Tuning an antibody Fv against RnfH

The starting design is an antibody Fv whose heavy and light chain loops rest across strands and loops of RnfH, a protein from Azotobacter vinelandii.

Target: MRVSVVYADPAKPLQLSCKVEDGCSVEQAIQQSGVLRCCPDIDLKKQKVGVFGKFVKLDSPLKDGDRIEIYQRVTRVDDDDDDDDD

Starting design: VH: EVQLVQSGAEVKKPGESLKISCKGSGYTSLISFIGWVRQMPGKGLEWMGMINIGTSEARYSPSFQGQVTISADKSITTAYLQWSSLKASDTAMYYCARIIISSEYIYVDPWGQGTLVTVSS VL: DIVMTQTPLSSPVTLGQPASISCRSSQSVLDVDGDNRLSWLQQRPGQPPRLLIYKVSNRFSGVPDRFSGSGAGTDFTLKISRVEAEDVGVYYCMQDVQWPDTFGGGTKVEIK

Backbone model:
């Protein structure tokens, strides 16, 4: 099946297409796409991923034609550990 | 900083076509969603569908599938809602709204000012 | 589809008194991170909707602290601690955990 990976960095917008096995996980597709080599600043431990604007887990299965979205992190403005915009 | 500006009010007859617009005035990325919402007179809000402006992928709520077309022109950061043949029951206020997504949040903000569509003989 | 049910349909309140609005979902609205994807919107007469509360209890920027949200499971509540004249309008809950996103039927808050 074919899937794509989109990274929505305003400075480096990137969309990569790859062919994967049926039932491939989100994480496997991200790795096979090469996006992590193209964009070494991506940290899947901190950045969430989704499909059509809905959050998914890295181990979630994909369907043919799915477009994986890697979301930006929001930088907190914080005097200590309190965060007013969660 | 993101604003949504919708096209003006429309008065149409049954059977006429119509295309209304929702233009963003802020940054738009490959993950940039605009949703369309109908509000019939005196009634509540209904999601009609959503589109990723960057890819033109659209999805529809079941009761609107096949009833309207949602499209986009990413070069001008604009989403469209269109009917091939209007009915009197299409008389409503139509809103667009941006879905803002990050690793921390999903917001439905901002909303457009609305486009009133009146369909009468 | 997730059905969102609001009660009451109309909430006439005296100025300065509290208002409480209920929203029930037909199924869980938990996302994959364990957050309830439940928002509250306000629509003042003649205006577009605006976001008040996201993820059950988080006030959006510029929303007065007299608005508060709470809830767990499938039952959620919006409270206005002291209703002001500017709070007149219709309030909607909304889920965005799964497509299609859905609204509650709305609750009209009005001054009596």
């Amino acid at each position: 099946m074919r899937v794509s990976v989109v990274y929505a960095d305003p400075a480096k917008p990137l969309q990569l297409s790859c062919k994967v096995e049926d039932g491939c996980s989100v994480e496997q597709a991200i790795q096979q796409s090469g996006v992590l080599r193209c964009c070494p600043d991506i940290d899947l431990k901190k950045q969430k991923v989704g499909v059509f604007g809905k959050f998914v887990k890295l181990d979630s299965p994909l369907k043919d034609g799915d477009r994986i979205e890697i979301y930006q992190r929001v930088t907190r403005v914080d005097d200590d550990d309190d965060d007013d915009d969660d | 900083e993101v604003q949504l500006v919708q096209s003006g009010a429309e008065v149409k007859k049954p059977g006429e076509s119509l295309k209304i617009s929702c233009k963003g005035s802020g940054y738009t990325s490959l993950i940039s969603f605009i949703g369309w919402v109908r509000q019939m007179p005196g009634k509540g809000l209904e999601w009609m569908g959503m589109i990723n402006i960057g890819t033109s992928e659209a999805r529809y709520s079941p009761s609107f599938q096949g009833q309207v077309t949602i499209s986009a022109d990413k070069s001008i950061t604009t989403a469209y809602l269109q009917w091939s043949s209007l009915k009197a029951s299409d008389t409503a206020m139509y809103y667009c709204a941006r879905i803002i997504i990050s690793s921390e949040y999903i917001y439905v903000d901002p909303w457009g000012q609305g486009t009133l569509v009146t369909v009468s003989s | 589809d997730i059905v969102m049910t609001q009660t009451p349909l109309s909430s006439p309140v005296t100025l300065g008194q509290p208002a409480s609005i209920s929203c029930r979902s037909s199924q869980s609205v938990l996302d994959v991170d364990g957050d309830n994807r439940l928002s509250w919107l306000q629509q003042r007469p003649g205006q577009p909707p605006r976001l008040l509360i996201y993820k059950v209890s988080n006030r959006f920027s510029g929303v007065p602290d007299r608005f508060s949200g709470s809830g767990a499971g499938t039952d959620f509540t919006l409270k206005i601690s002291r209703v002001e004249a500017e709070d007149v309008g219709v309030y909607y809950c909304m889920q965005d955990v799964q497509w299609p996103d859905t609204f509650g039927g709305g609750t009209k808050v009005e001054i009596k």

All structures and binding effects here are computed, not measured. Binder residues carry H: (heavy) or L: (light), target residues have no prefix, and numbering is sequential along each chain.

H:Leu30 and H:Ile31 cover a patch around Val6, while H:Phe33 and H:Met50 meet Phe52. H:Ser103 hydrogen-bonds to the backbone of Lys48, Tyr71 and Gln72. H:Ile106 and L:Val32 lie against Phe55, and acidic side chains pair with Lys48, Lys54 and Arg67. Each design modifies the best so far, called the working design.

Q: Would asparagine in place of L:Trp99 make binding worse or better?

A: Neither, by prediction, so the swap is not kept. Asparagine settles against Lys54, which tryptophan only grazes, while H:Glu57 loses its salt bridge to Arg67.

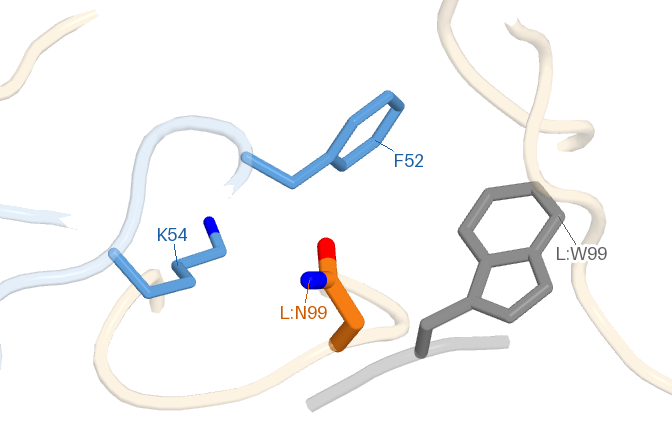
Asparagine (orange) in place of L:Trp99 (gray), with target residues Phe52 and Lys54 (blue). These views use one predicted model apiece and draw its polar contacts as dashes; the text counts only contacts that most of the models share.

Q: Is binding better with tyrosine in place of L:Asp31, or not?

A: It is predicted to be far worse. Tyrosine hydrogen-bonds to the backbone of Phe55 and Val56, but H:Leu30 leaves Val6 and Leu14. Added bulk or lost charge may disturb the wider fit.

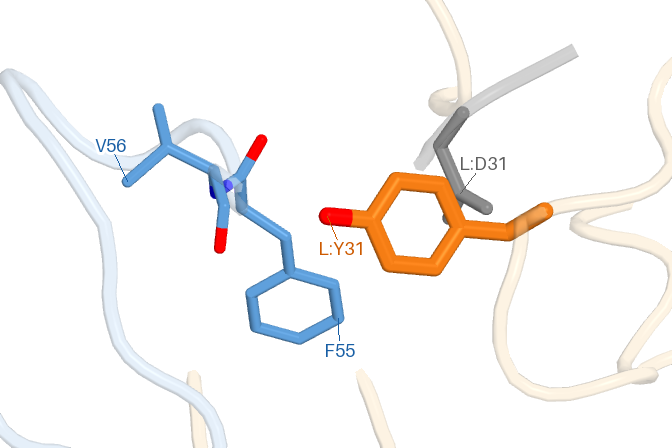
Tyrosine in place of L:Asp31, with Phe55 and Val56.

Q: Would a design with glutamate in place of H:Tyr105 bind more weakly or more strongly?

A: More strongly, by prediction, and it becomes the working design. Tyrosine's contact with Val74 goes and glutamate finds no steady partner, so the contacts do not explain the gain.

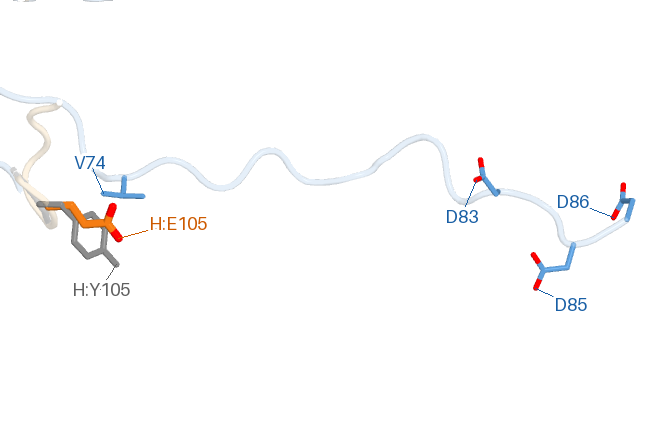
Glutamate in place of H:Tyr105, with Val74, Asp83, Asp85 and Asp86.

Q: Suppose leucine stands in place of H:Ile106. Is this a poorer binder?

A: No, it is predicted to be about as good, and the working design stays. Both hydrophobic side chains rest on Phe55.

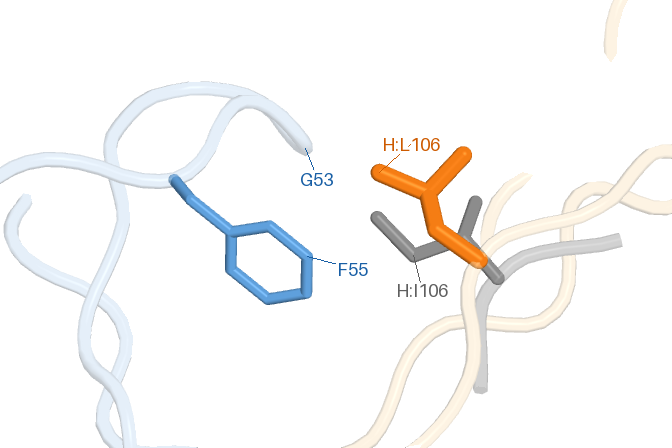
Leucine in place of H:Ile106, with Gly53 and Phe55.

Q: Would leucine in place of H:Ile106, proline in place of L:Val32 and valine in place of L:Asp96 improve the working design?

A: Yes, a slight predicted improvement, and all three carry forward. Each keeps its partners; L:Val96 bonds to Lys54 through its backbone, which needs no acidic side chain. H:Ile101 and L:Asp31 now also touch Phe55, which may help, but no single swap can be credited.

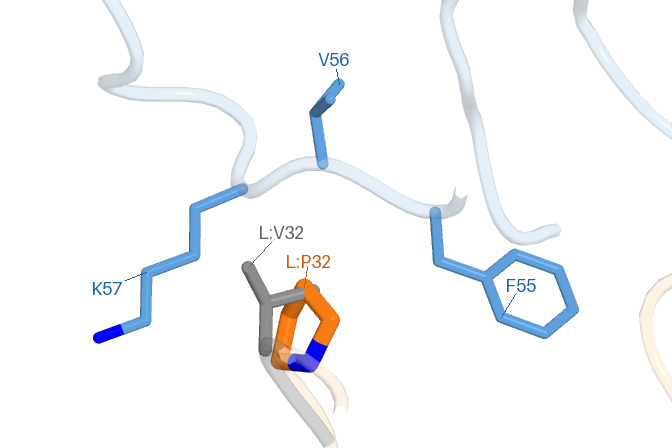
Proline in place of L:Val32, with Phe55, Val56 and Lys57.

Q: Would threonine in place of H:Ser103, tyrosine in place of H:Leu106 and aspartate in place of both L:Pro32 and L:Val96 make binding worse or better?

A: Far worse, as modelled. Threonine lacks serine's bond to Tyr71, tyrosine trades Phe55 for a hydrogen bond to Lys54, and L:Asp32 leaves Phe55 and Val56. Uncovering Phe55 plausibly contributes.

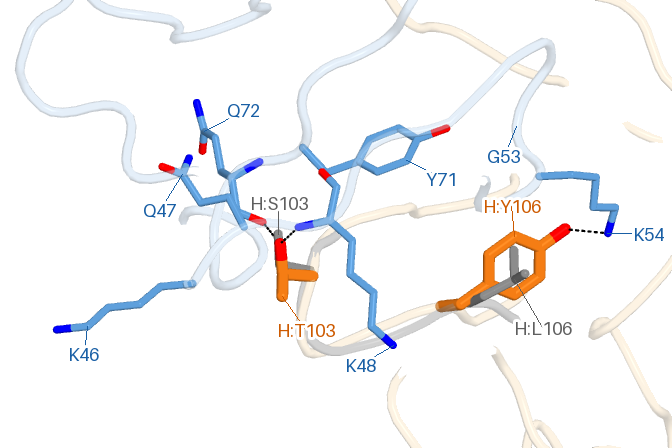
Threonine in place of H:Ser103 and tyrosine in place of H:Leu106, with Lys48, Lys54, Tyr71 and Gln72.

Q: Is binding better with glutamine in place of H:Ile101, aspartate in place of H:Ser103, threonine in place of H:Leu106 and alanine in place of L:Trp99?

A: No, the prediction is far worse. Aspartate, lacking a hydroxyl donor, loses the side-chain bonds to Tyr71 and Gln72. Threonine scarcely reaches Phe55, and alanine leaves Phe52. New salt bridges elsewhere apparently cannot compensate.

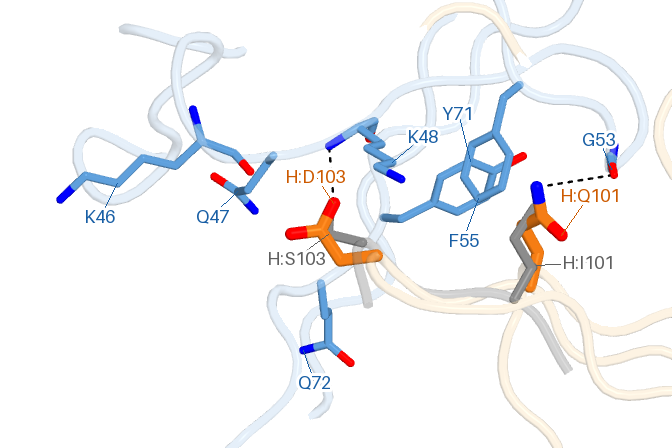
Aspartate in place of H:Ser103 and glutamine in place of H:Ile101, with Lys48, Gly53, Phe55, Tyr71 and Gln72.

Q: With aspartate in place of both H:Gly54 and H:Glu104, serine in place of H:Thr55 and asparagine in place of L:Trp99, would binding be weaker or stronger?

A: Stronger is the prediction, and all four join the working design. H:Asp54 takes over the Arg67 salt bridge from H:Glu57, and H:Ser55 still touches Arg67. H:Asp104 forms a salt bridge with Arg73, and L:Asn99 bonds to the Phe52 backbone. Better-placed acids may explain the gain, though neither is tested alone.

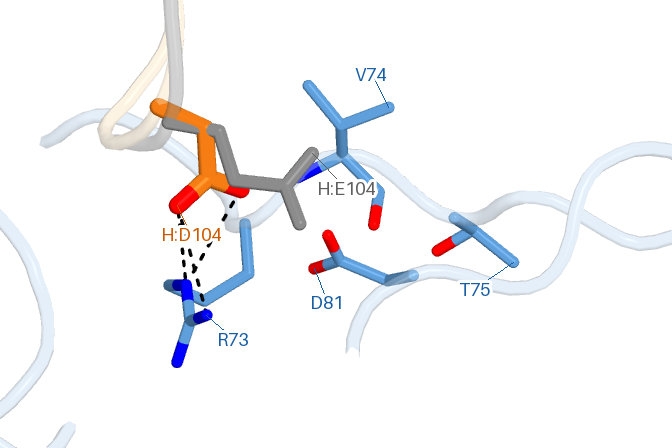
Aspartate in place of H:Glu104, with Arg73, Val74 and Thr75.

Q: Suppose glutamine stands in place of H:Asn52, tryptophan in place of H:Glu57 and leucine in place of L:Asn99. Is this a poorer binder?

A: Yes, far poorer by prediction. The old residues all lie near Phe52, where larger ones might crowd. However, this design cannot be placed reliably on the target, so its contacts offer no explanation.

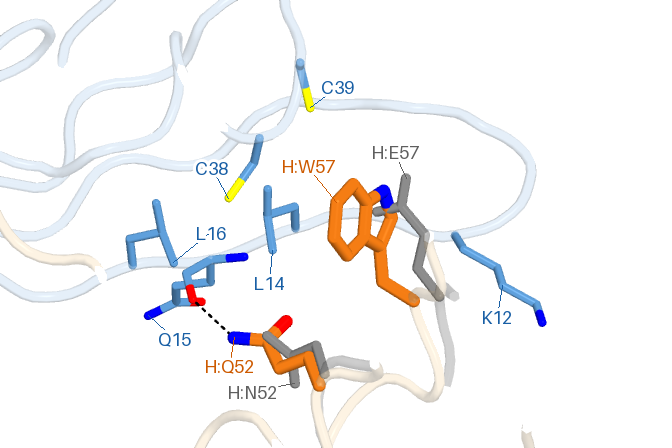
Tryptophan in place of H:Glu57 and glutamine in place of H:Asn52, the old binder overlaid on the new pose, with Leu14, Gln15 and Cys38.

Q: Would glutamate in place of H:Leu30, isoleucine in place of both H:Met50 and H:Arg59, and glutamine in place of L:Val96 improve the working design?

A: No, a large predicted setback. Glutamate loses leucine's hold on Val6, Pro13 and Leu14, and neighboring H:Ile31 loses contacts too, suggesting that charge suits this hydrophobic patch poorly. H:Ile59 keeps Phe52, but H:Ile50 only brushes it, and L:Gln96 loses the Lys54 bond.

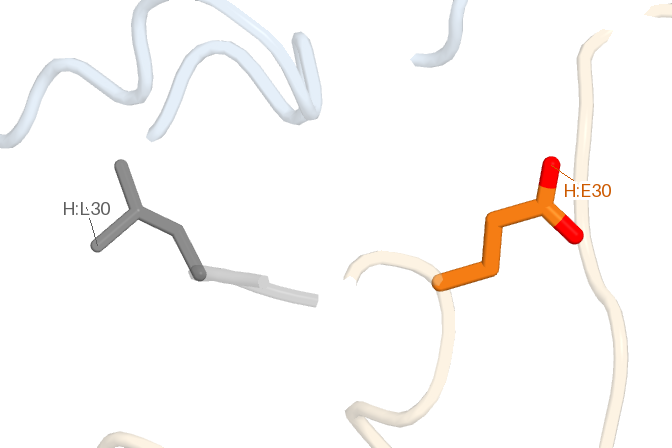
Glutamate in place of H:Leu30, the old binder overlaid on the new pose, with no target residue drawn.

Q: Would isoleucine in place of H:Leu106, serine in place of L:Asp33 and glutamine in place of L:Arg37 make binding worse or better?

A: Neither, as computed, so none is kept. Isoleucine still meets Phe55. Serine turns a Lys48 salt bridge into a hydrogen bond, while glutamine removes a positive charge near that lysine; these effects may cancel.

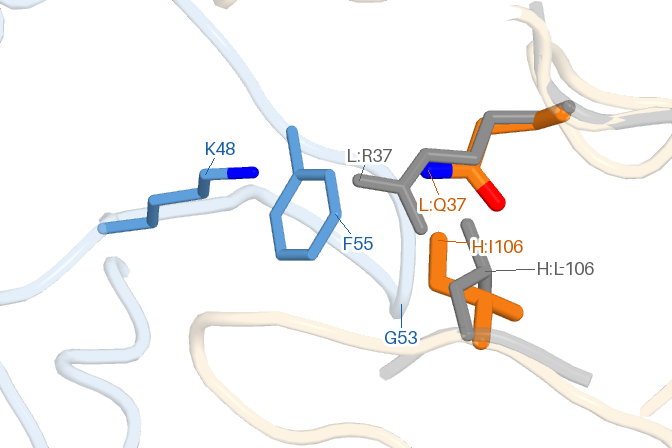
Isoleucine in place of H:Leu106 and glutamine in place of L:Arg37, with Lys48 and Phe55.

Q: Is binding better with serine in place of L:Asp31, or not?

A: It is predicted to be worse. In the working design this aspartate pairs with Lys48 and lies against Phe55; serine loses the pairing and only skims the ring. Since tyrosine also fares badly here, the negative charge probably matters.

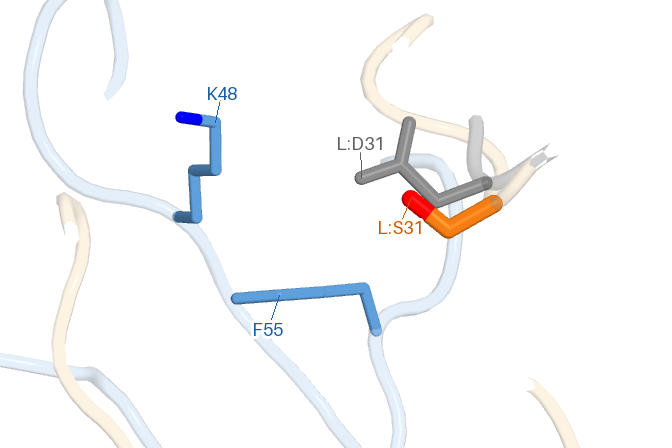
Serine in place of L:Asp31, with Lys48 and Phe55.

Q: With aspartate in place of H:Asn52, glutamate in place of L:Gln98 and asparagine in place of L:Asp101, would binding be weaker or stronger?

A: Roughly equal by prediction, so the working design stays. H:Asp52 pairs with Arg67 but approaches negatively charged Glu69. At Lys54, a hydrogen bond from L:Asn101 replaces a salt bridge, and L:Glu98 makes little contact. Gains and costs may balance.

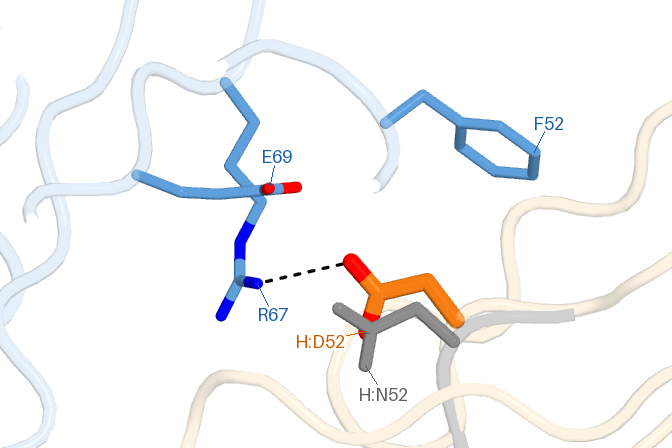
Aspartate in place of H:Asn52, with Phe52, Arg67 and Glu69.

Q: Suppose tryptophan stands in place of both H:Ser103 and L:Val96, and aspartate in place of L:Gln98. Is this a poorer binder?

A: Yes, it is expected to be far poorer. H:Trp103 reaches Lys46 but gives up serine's side-chain hydrogen bonds. L:Trp96 loses the backbone bond to Lys54, which L:Asp98 hardly touches. Bulk seems a poor substitute for these bonds.

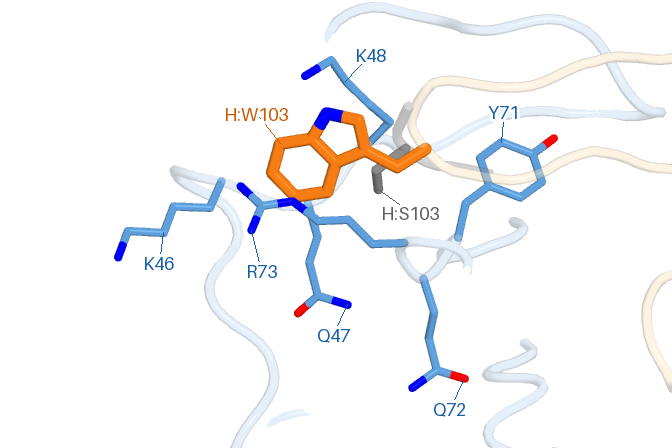
Tryptophan in place of H:Ser103, with Lys46, Lys48, Tyr71 and Gln72.

The best design overall carries H:Asp54, H:Ser55, H:Asp104, H:Glu105, H:Leu106, L:Pro32, L:Val96 and L:Asn99. It is predicted to bind far better than the start, with a confidently modelled interface.

Final design: VH: EVQLVQSGAEVKKPGESLKISCKGSGYTSLISFIGWVRQMPGKGLEWMGMINIDSSEARYSPSFQGQVTISADKSITTAYLQWSSLKASDTAMYYCARIIISSDELYVDPWGQGTLVTVSS VL: DIVMTQTPLSSPVTLGQPASISCRSSQSVLDPDGDNRLSWLQQRPGQPPRLLIYKVSNRFSGVPDRFSGSGAGTDFTLKISRVEAEDVGVYYCMQVVQNPDTFGGGTKVEIK

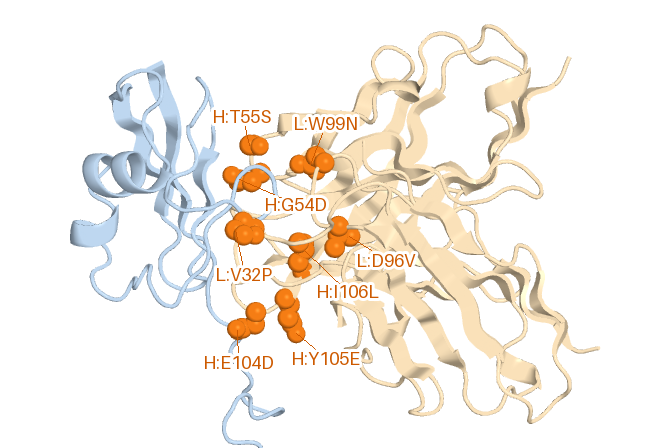
The final complex, with the target pale blue, the binder pale orange and changed side chains as orange spheres.

The predictions favor hydrophobic side chains at H:Leu30 and H:Ile31 for the Val6 patch, H:Phe33 and H:Met50 for Phe52, and H:Ile101, L:Pro32 and H:Leu106 (or isoleucine) for Phe55. They favor a small hydroxyl at H:Ser103 to bond with the target backbone, although every replacement there comes with other swaps. They also favor acids facing basic residues: L:Asp31 at Lys48, H:Asp54 at Arg67, H:Asp104 at Arg73 and H:Glu105, which in the final design pairs with Arg76. The changes to avoid, judging mostly from combined swaps, are putting charge on the Val6 patch, uncovering Phe55, enlarging H:Ser103 and removing the charge of L:Asp31.